# Side-chain preferences of a minibinder against phosphinothricin acetyltransferase

The target was phosphinothricin acetyltransferase from Chloroflexota.

Target sequence: MRIDIVTQADVELYEAFQRLVPQLTDNNPPPSLDDLADLVRDAASTLMIARDADGKIVGALTLSVYRVPTGIRSIIEDVIVDNTARGQGIGEALMKRAIEIAREKGAQNISLTSNPMREAANRLYLRVGFKKRETNAYQMKL

Starting binder sequence: MFTKEELNDLLELVGFSHPEDHELVKKKLREKGPEAQEQLLAYVEERSPAVAAILKRLFEEMNQ

Folding the sequences together gives this model.
């Protein structure tokens, strides 16, 4: 298993996300090739993929690192592991790589949000070293 | 019976191979009953034979 930072959007990446995104959500369509190209070019965003021994893309994670007046912060979004590749530590490997990158970029912390009903994912986050925050999260649909 | 989201969550928990996660899986299976156990096994076998083998061992442990 290998973790790669994506530097260029291509057909392989596009096809992988057509397969992976429906496993994460039913509510959002998979990205277009142009969407992926925009993501890869975005200076604040780092897209990571996991490849199995055969070179197949079996996981993905997006890290955003951004500046605010009080420092540099980071957030993990859209962690996906292919159902056929679960039980192999891929989610943990992706998260550990994201933490390394956030640290290299000078982030003071790395955050995520998760549905409390996703017990497997939440247990993984605690094992990796995340702590549950005692704060309110507010969202408005635009 | 389990929803698709619950089945995916259970698949992950079984695959982690941590004793605490496996105890949680056993608890959920006992709460739902034998039809849900069959549902989960069929779901997991279709997707990951390796995780299915782990799940079958958990079923054996539940009968002790």
């Amino acid at each position: 298993m290998r973790i790669d930072i994506v530097t260029q959007a291509d057909v392989e990446l596009y096809e992988a996300f057509q397969r992976l995104v429906p496993q994460l959500t039913d509510n959002n369509p998979p990205p277009s090739l142009d969407d992926l190209a925009d993501l890869v070019r975005d200076a604040a965003s780092t897209l990571m993929i996991a490849r199995d021994a055969d070179g197949k893309i079996v996981g993905a994670l997006t890290l955003s690192v951004y500046r605010v007046p009080t420092g540099i912060r980071s957030i993990i979004e859209d962690v996906i592991v292919d159902n056929t590749a679960r039980g192999q530590g891929i989610g943990e490997a992706l998260m550990k790589r994201a933490i390394e990158i956030a640290r290299e970029k000078g982030a003071q912390n790395i955050s995520l949000t998760s549905n409390p009903m996703r017990e497997a994912a939440n247990r993984l986050y605690l094992r990796v070293g995340f702590k549950k925050r005692e704060t309110n999260a507010y969202q408005m649909k635009l | 019976m389990f929803t698709k989201e619950e089945l995916n969550d259970l698949l992950e928990l079984v695959g982690f191979s941590h004793p605490e996660d496996h105890e949680l899986v056993k608890k959920k299976l006992r709460e739902k009953g034998p039809e849900a156990q069959e549902q989960l096994l069929a779901y997991v076998e279709e997707r990951s034979p390796a995780v299915a083998a782990i799940l079958k061992r958990l079923f054996e442990e539940m009968n002790q």

All structures and binding effects described here were predicted by computation, not measured in the laboratory.

## Helices 1 and 2 of the binder

The first mutant carried Leu24Phe, in helix 2 of the binder, where leucine rested against the target's Glu119 and Arg123. It ranked higher than the starting design and became the reference, the best design so far and the parent of subsequent mutants. Phenylalanine kept both partners, and its broad ring may have covered the aliphatic stems of these charged residues more fully. Elsewhere, the binder's Lys4 gained a salt bridge to target Asp26, Leu11 reached target Asn83, and Leu13 reached target Glu119. The binder's Lys28 lost its salt bridge to Glu119, while Asp9 no longer held its negative charge close to that glutamate, so the benefit may have been partly indirect.

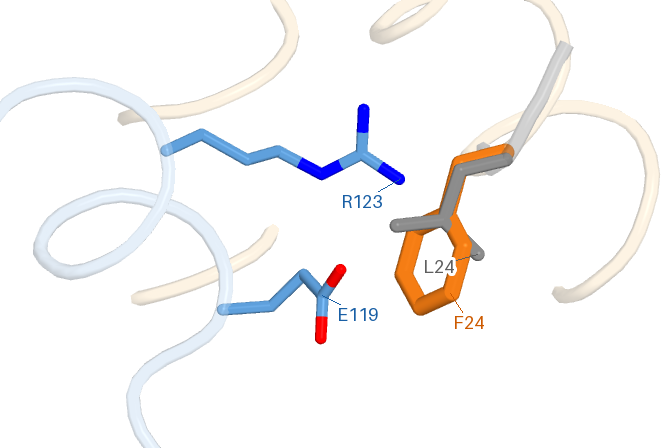
Leu24Phe is shown beside target Glu119 and Arg123, with the old side chain in gray, the new one in orange and target residues in blue. Here and below, any dashes link polar atoms that lie close in one sampled model; the text follows the consensus of the predictions, so the two can differ.

Asp9Glu lengthened an acidic side chain in helix 1. The aspartate lay against the target's Arg118 and Glu119 and formed hydrogen bonds to the backbone of Glu119 and Ala120. This edit was expected to reduce affinity, and the mutant could not be placed reliably on the target. Since the charge was unchanged, geometry was the likely cause: an extra methylene could carry the carboxylate past the backbone groups that aspartate reached.

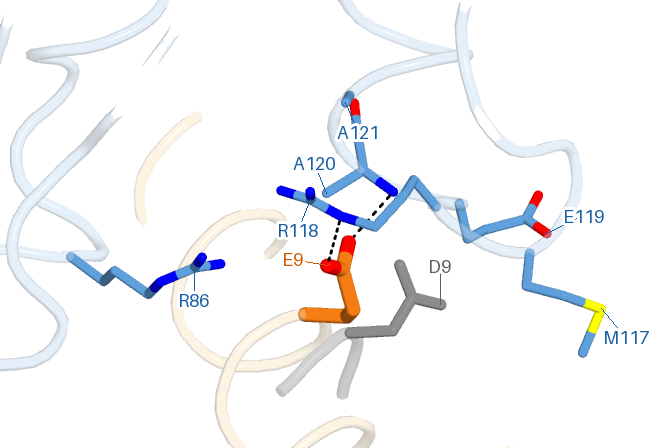
Asp9Glu is shown with target Arg86 and the stretch from Met117 to Ala121.

Lys4Thr + Leu11Trp altered helix 1 at the lysine that paired with target Asp26 and at the leucine that touched target Asn83 and Arg86. The mutant ranked lower than the reference, and its position on the target was uncertain. Threonine could not supply the salt bridge, and tryptophan may have been too bulky for the space leucine occupied, but the two effects could not be separated.

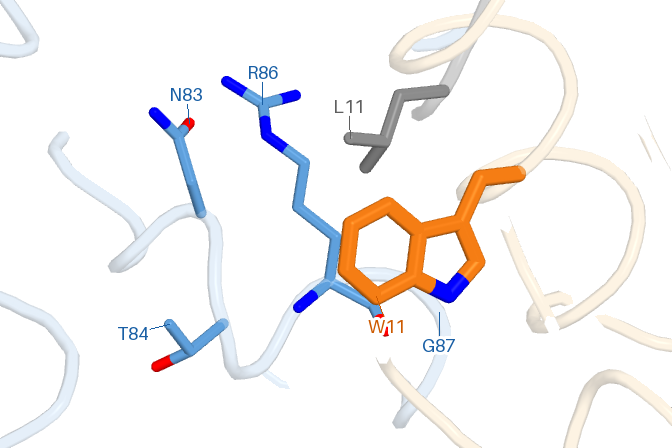
Leu11Trp is shown near target Asn83, Thr84, Arg86 and Gly87.

Further along the same helix, Leu13Met replaced a leucine that sat against the target's Glu119 and Ala120. Predicted affinity fell, and no dependable model of the complex emerged. Both residues are hydrophobic and similar in size, so the branched, less flexible leucine may simply have made a better cover for the small alanine.

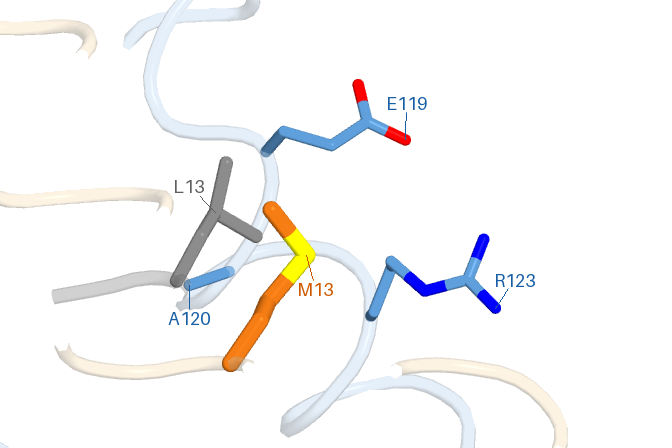
Leu13Met is shown with target Glu119, Ala120 and Arg123.

Lys4Asn + Asp21Ser changed two charged binder residues. Lys4 formed the salt bridge to target Asp26, while Asp21, in helix 2, formed salt bridges to target Arg123 and Arg127. The mutant ranked far lower and had no well-defined binding mode. Neutral side chains could sustain none of these ion pairs, which offered a plausible explanation without showing which loss mattered more.

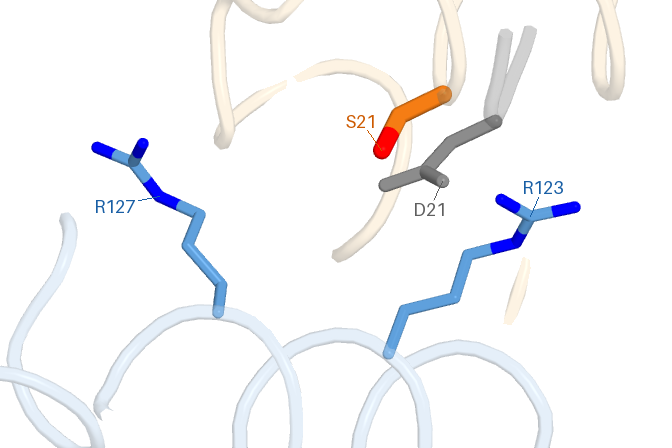
Asp21Ser is shown facing target Arg123 and Arg127.

Lys4His + Asp21Glu acted on the same salt bridges, this time with a longer acid opposite the target's two arginines. It was expected to reduce affinity greatly, and again the binder's placement was unresolved. Keeping a negative charge at position 21 was therefore not enough in this combination. Glutamate may have had the wrong reach, or the shorter, mostly uncharged histidine may have been a poor substitute for Lys4. Every mutant edited at position 21 also lacked that lysine, leaving the question open.

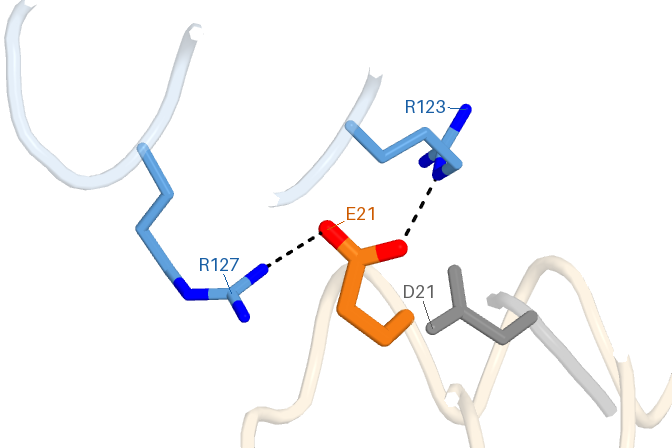
Asp21Glu is shown facing target Arg123 and Arg127.

Asp9Gln put a neutral amide in place of the aspartate that hydrogen-bonded to the backbone of target Glu119 and Ala120. This mutant fell far below the reference in the ranking and yielded no trustworthy arrangement of the two chains. Glutamine shares the extra length of glutamate and also lacks its charge. Together, the two substitutions suggested that the site favored a short carboxylate, a group well suited to accepting hydrogen bonds from backbone amides at the start of a helix.

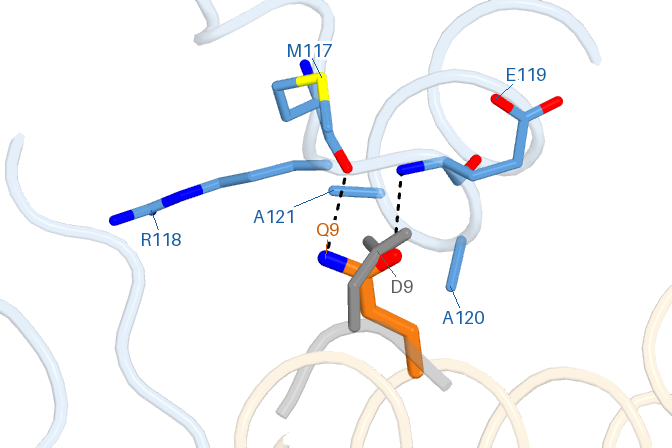
Asp9Gln is shown with the target stretch from Met117 to Ala121.

## Helix 3 and the adjoining loop

Ser48Asn lay in the binder loop after helix 3, where serine formed a hydrogen bond to the backbone of target Asn83. The edit was expected to enhance affinity substantially, and this mutant became the reference, retaining Leu24Phe. Asparagine hydrogen-bonded to the target backbone at Asn83, Thr84 and Arg86 and also leaned against Thr84. In addition, the binder's Asn8 gained a hydrogen bond to Asn83. An amide reaches farther than a serine hydroxyl and offers more hydrogen-bonding groups, which probably let it satisfy the exposed backbone where this short target helix turns into a loop.

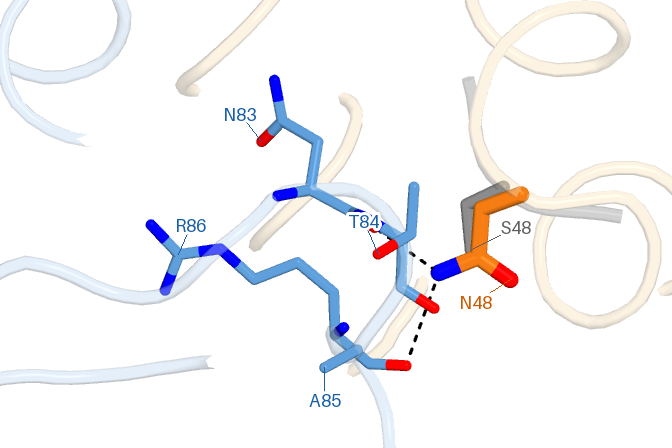
Ser48Asn is shown with target Asn83, Thr84, Ala85 and Arg86.

Gln37Ala shortened a helix 3 residue that had no persistent contact with the target. The ranking was essentially unchanged, and the reference was kept. Alanine likewise stayed clear of the target, consistent with a position that contributed little to the interface.

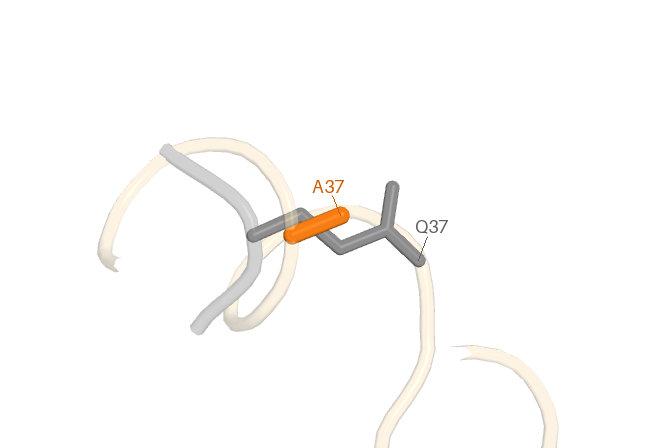
Gln37Ala is shown, with no target residue close enough to be drawn.

Tyr43Phe + Asn48Leu removed polar groups from a helix 3 tyrosine that only grazed target Asn83 and from the asparagine bonded to the target backbone. A large drop in affinity was predicted, and the complex could not be modelled with confidence. Leucine is close to asparagine in size, but its side chain cannot form hydrogen bonds. That deficit was a likely cause, in keeping with the Ser48Asn result, although the missing tyrosine hydroxyl may also have contributed.

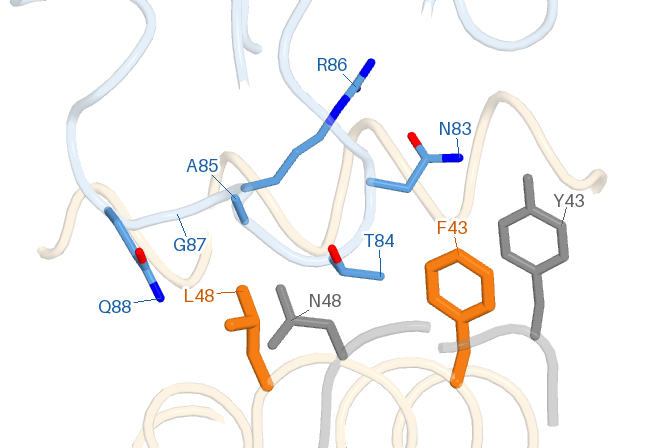
Tyr43Phe + Asn48Leu is shown with the target stretch from Asn83 to Gln88.

## The target surface around Asn83 and Arg86

Leu11Asn introduced a polar side chain into helix 1, where leucine lay against the target's Asn83 and Arg86. The mutant ranked far lower than the reference. Asparagine made only glancing contact with either residue, and the hydrogen bond from binder Asn8 to target Asn83 disappeared. Although both of leucine's partners were polar, the site appeared to need a nonpolar group fitted against them, probably including the hydrocarbon portion of the arginine.

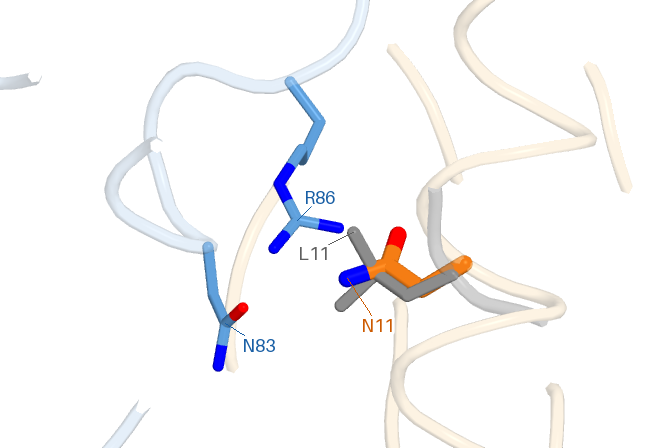
Leu11Asn is shown beside target Asn83 and Arg86.

Leu11Ile exchanged the same leucine for its isomer, moving the branch point closer to the backbone. This edit, too, was expected to reduce affinity sharply. Isoleucine kept the contact with target Arg86 but not that with Asn83, and the surrounding interface shifted. The binder's Asn8 now touched Arg86, Asp9 touched Ala120, and Glu12 hydrogen-bonded to the backbone of Gly87. Meanwhile, the salt bridges from binder Glu12 to target Arg86 and from binder Glu20 to target Arg127 were lost. Hydrophobicity alone was evidently insufficient, and the shape of leucine seemed to help hold its neighbors in register.

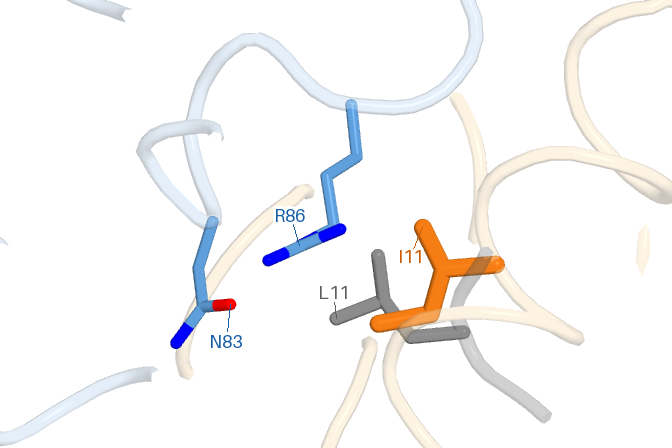
Leu11Ile is shown beside target Asn83 and Arg86.

Arg47Gln + Ile54Arg combined an edit in helix 3, where arginine brushed the target's Asn83 and Thr84, with one in helix 4, where isoleucine had no lasting target contact. The mutant ranked higher and became the reference, so both edits were carried forward with Leu24Phe and Ser48Asn. Gln47 settled against Asn83 and formed a hydrogen bond with it, whereas Arg54 remained away from the target. Amide pairing at position 47 was the more visible explanation, but neither edit was tested alone, and an indirect effect of Arg54 remained possible.

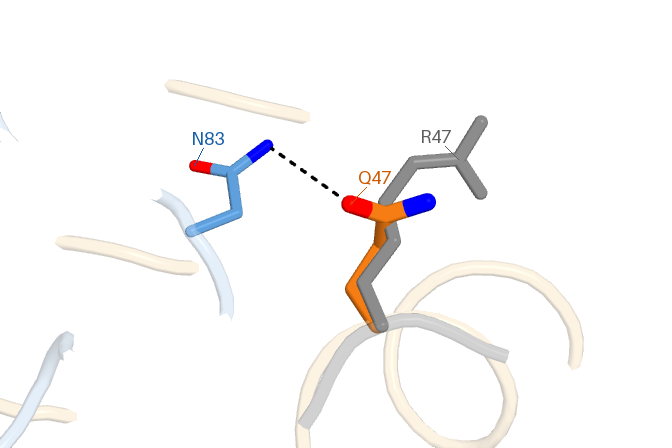
Arg47Gln is shown next to target Asn83.

Leu11Tyr + Val44Ala placed an aromatic ring at the leucine touching target Asn83 and Arg86, and trimmed a helix 3 valine that did not regularly meet the target. The pair was expected to reduce affinity markedly. Tyrosine touched both of leucine's partners and added a hydrogen bond to the backbone of Asn83, but the binder's Asn48 lost its own bond to that backbone. Ala44 made no persistent target contact. The larger ring may have displaced the asparagine, though the smaller side chain at position 44 could also have loosened the binder's fold.

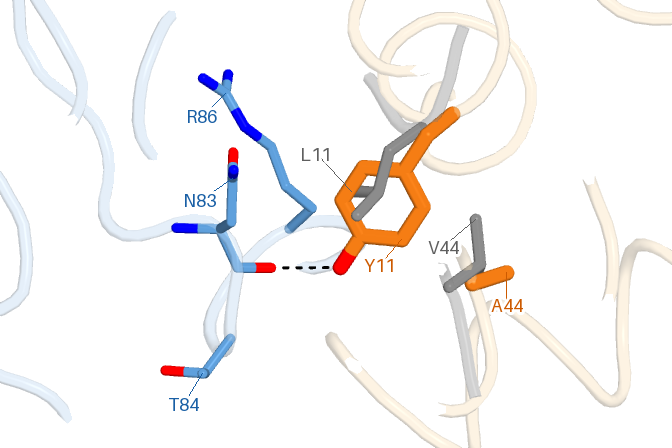
Leu11Tyr + Val44Ala is shown with target Asn83, Thr84 and Arg86.

## Helix 4 and the margins of the interface

Ala50Ile enlarged a helix 4 residue that did not engage the target. The mutant ranked about level with the reference and was not adopted. Isoleucine found no stable partner on the target either, so the added hydrophobic surface apparently had nothing to offer the interface.

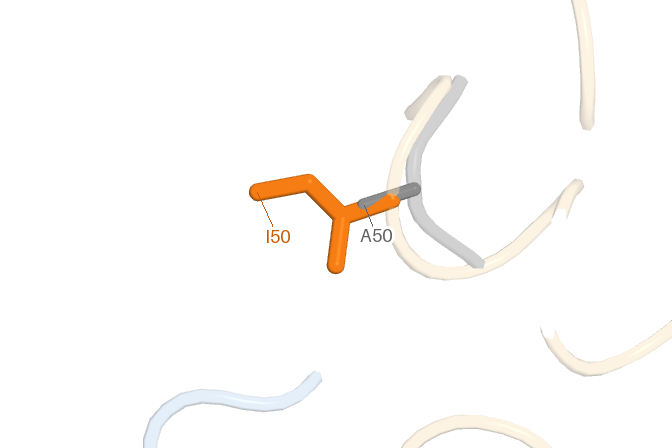
Ala50Ile is shown, with no target residue near enough to appear.

Leu11Tyr + Lys56Arg again replaced the leucine beside target Asn83 and Arg86, now together with a helix 4 lysine that lacked steady target contacts. The mutant ranked far lower. Arg56 stayed off the target, while Tyr11 once more touched both residues and bonded to the Asn83 backbone. This time, the binder's Asn8 and Asn48 both lost their hydrogen bonds to Asn83. The similar result with two different accompanying edits pointed to tyrosine as the probable cause, its new hydrogen bond coming at the expense of an established network.

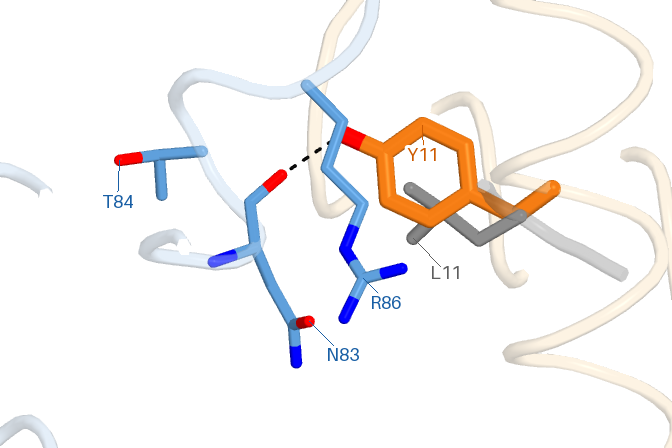
Leu11Tyr is shown with target Asn83, Thr84 and Arg86.

Lys28Arg altered a helix 2 lysine that had paired with target Glu119 in the starting design but had no regular partner in the reference. Predicted affinity was about the same, and the reference stood. Arginine did not restore the salt bridge, suggesting that a longer basic side chain was not enough to bring this position back into the interface.

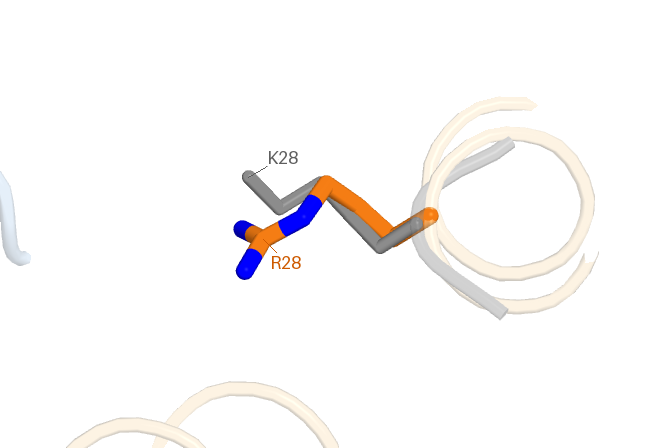
Lys28Arg is shown, with no target residue within drawing distance.

## What the target favored

The best design carried Leu24Phe + Arg47Gln + Ser48Asn + Ile54Arg. It ranked far higher than the starting design, and its interface was predicted with confidence.

Final binder sequence: MFTKEELNDLLELVGFSHPEDHEFVKKKLREKGPEAQEQLLAYVEEQNPAVAARLKRLFEEMNQ

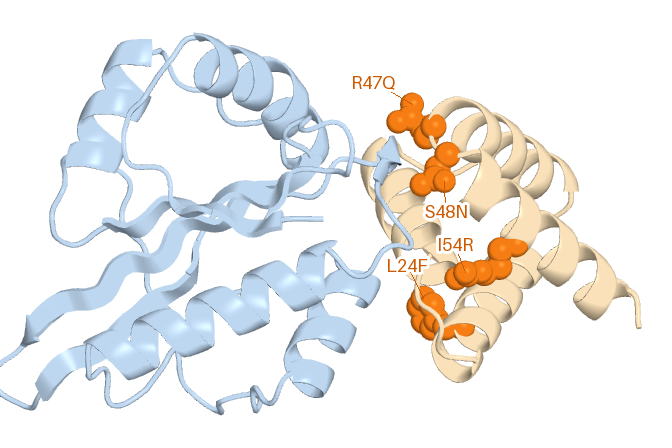
The final complex is shown with the target in pale blue, the binder in pale orange and the side chains that differ from the start as orange spheres.

Around target residues 83 to 86, the predictions favored neutral hydrogen-bonding side chains beside a closely fitted leucine. The binder's Asn48 gave the largest gain, and in the final model it bonded to the backbone of Asn83 and Arg86 while resting on Thr84. Binder Asn8, Tyr43 and Gln47 also hydrogen-bonded to Asn83, and Glu12 paired with Arg86. Position 11 favored leucine, since every mutant with a polar, differently branched or aromatic residue there ranked lower.

Along target residues 118 to 127, the predictions favored a short acid at binder position 9 to meet the backbone of Glu119 and Ala120, leucine at 13 over Ala120, and phenylalanine at 24 against Glu119 and Arg123. Binder Phe16 and His18 added contacts with Ala120 and Arg127, respectively. Binder Asp21 paired with Arg123 and Arg127, Glu20 with Arg127, and Lys4 with the target's Asp26. The results supported keeping Lys4 and Asp21, although their individual contributions were not resolved.

The predictions argued against lengthening Asp9, reshaping Leu11 or Leu13, stripping the polar groups from Tyr43 and Asn48 together, and adding a hydrogen bond that displaced existing ones. The edits at positions 28, 37 and 50, away from the target, made little difference. At the interface itself, even conservative substitutions could lower predicted affinity, and the target appeared to select for side-chain length and shape as well as for charge and hydrophobicity.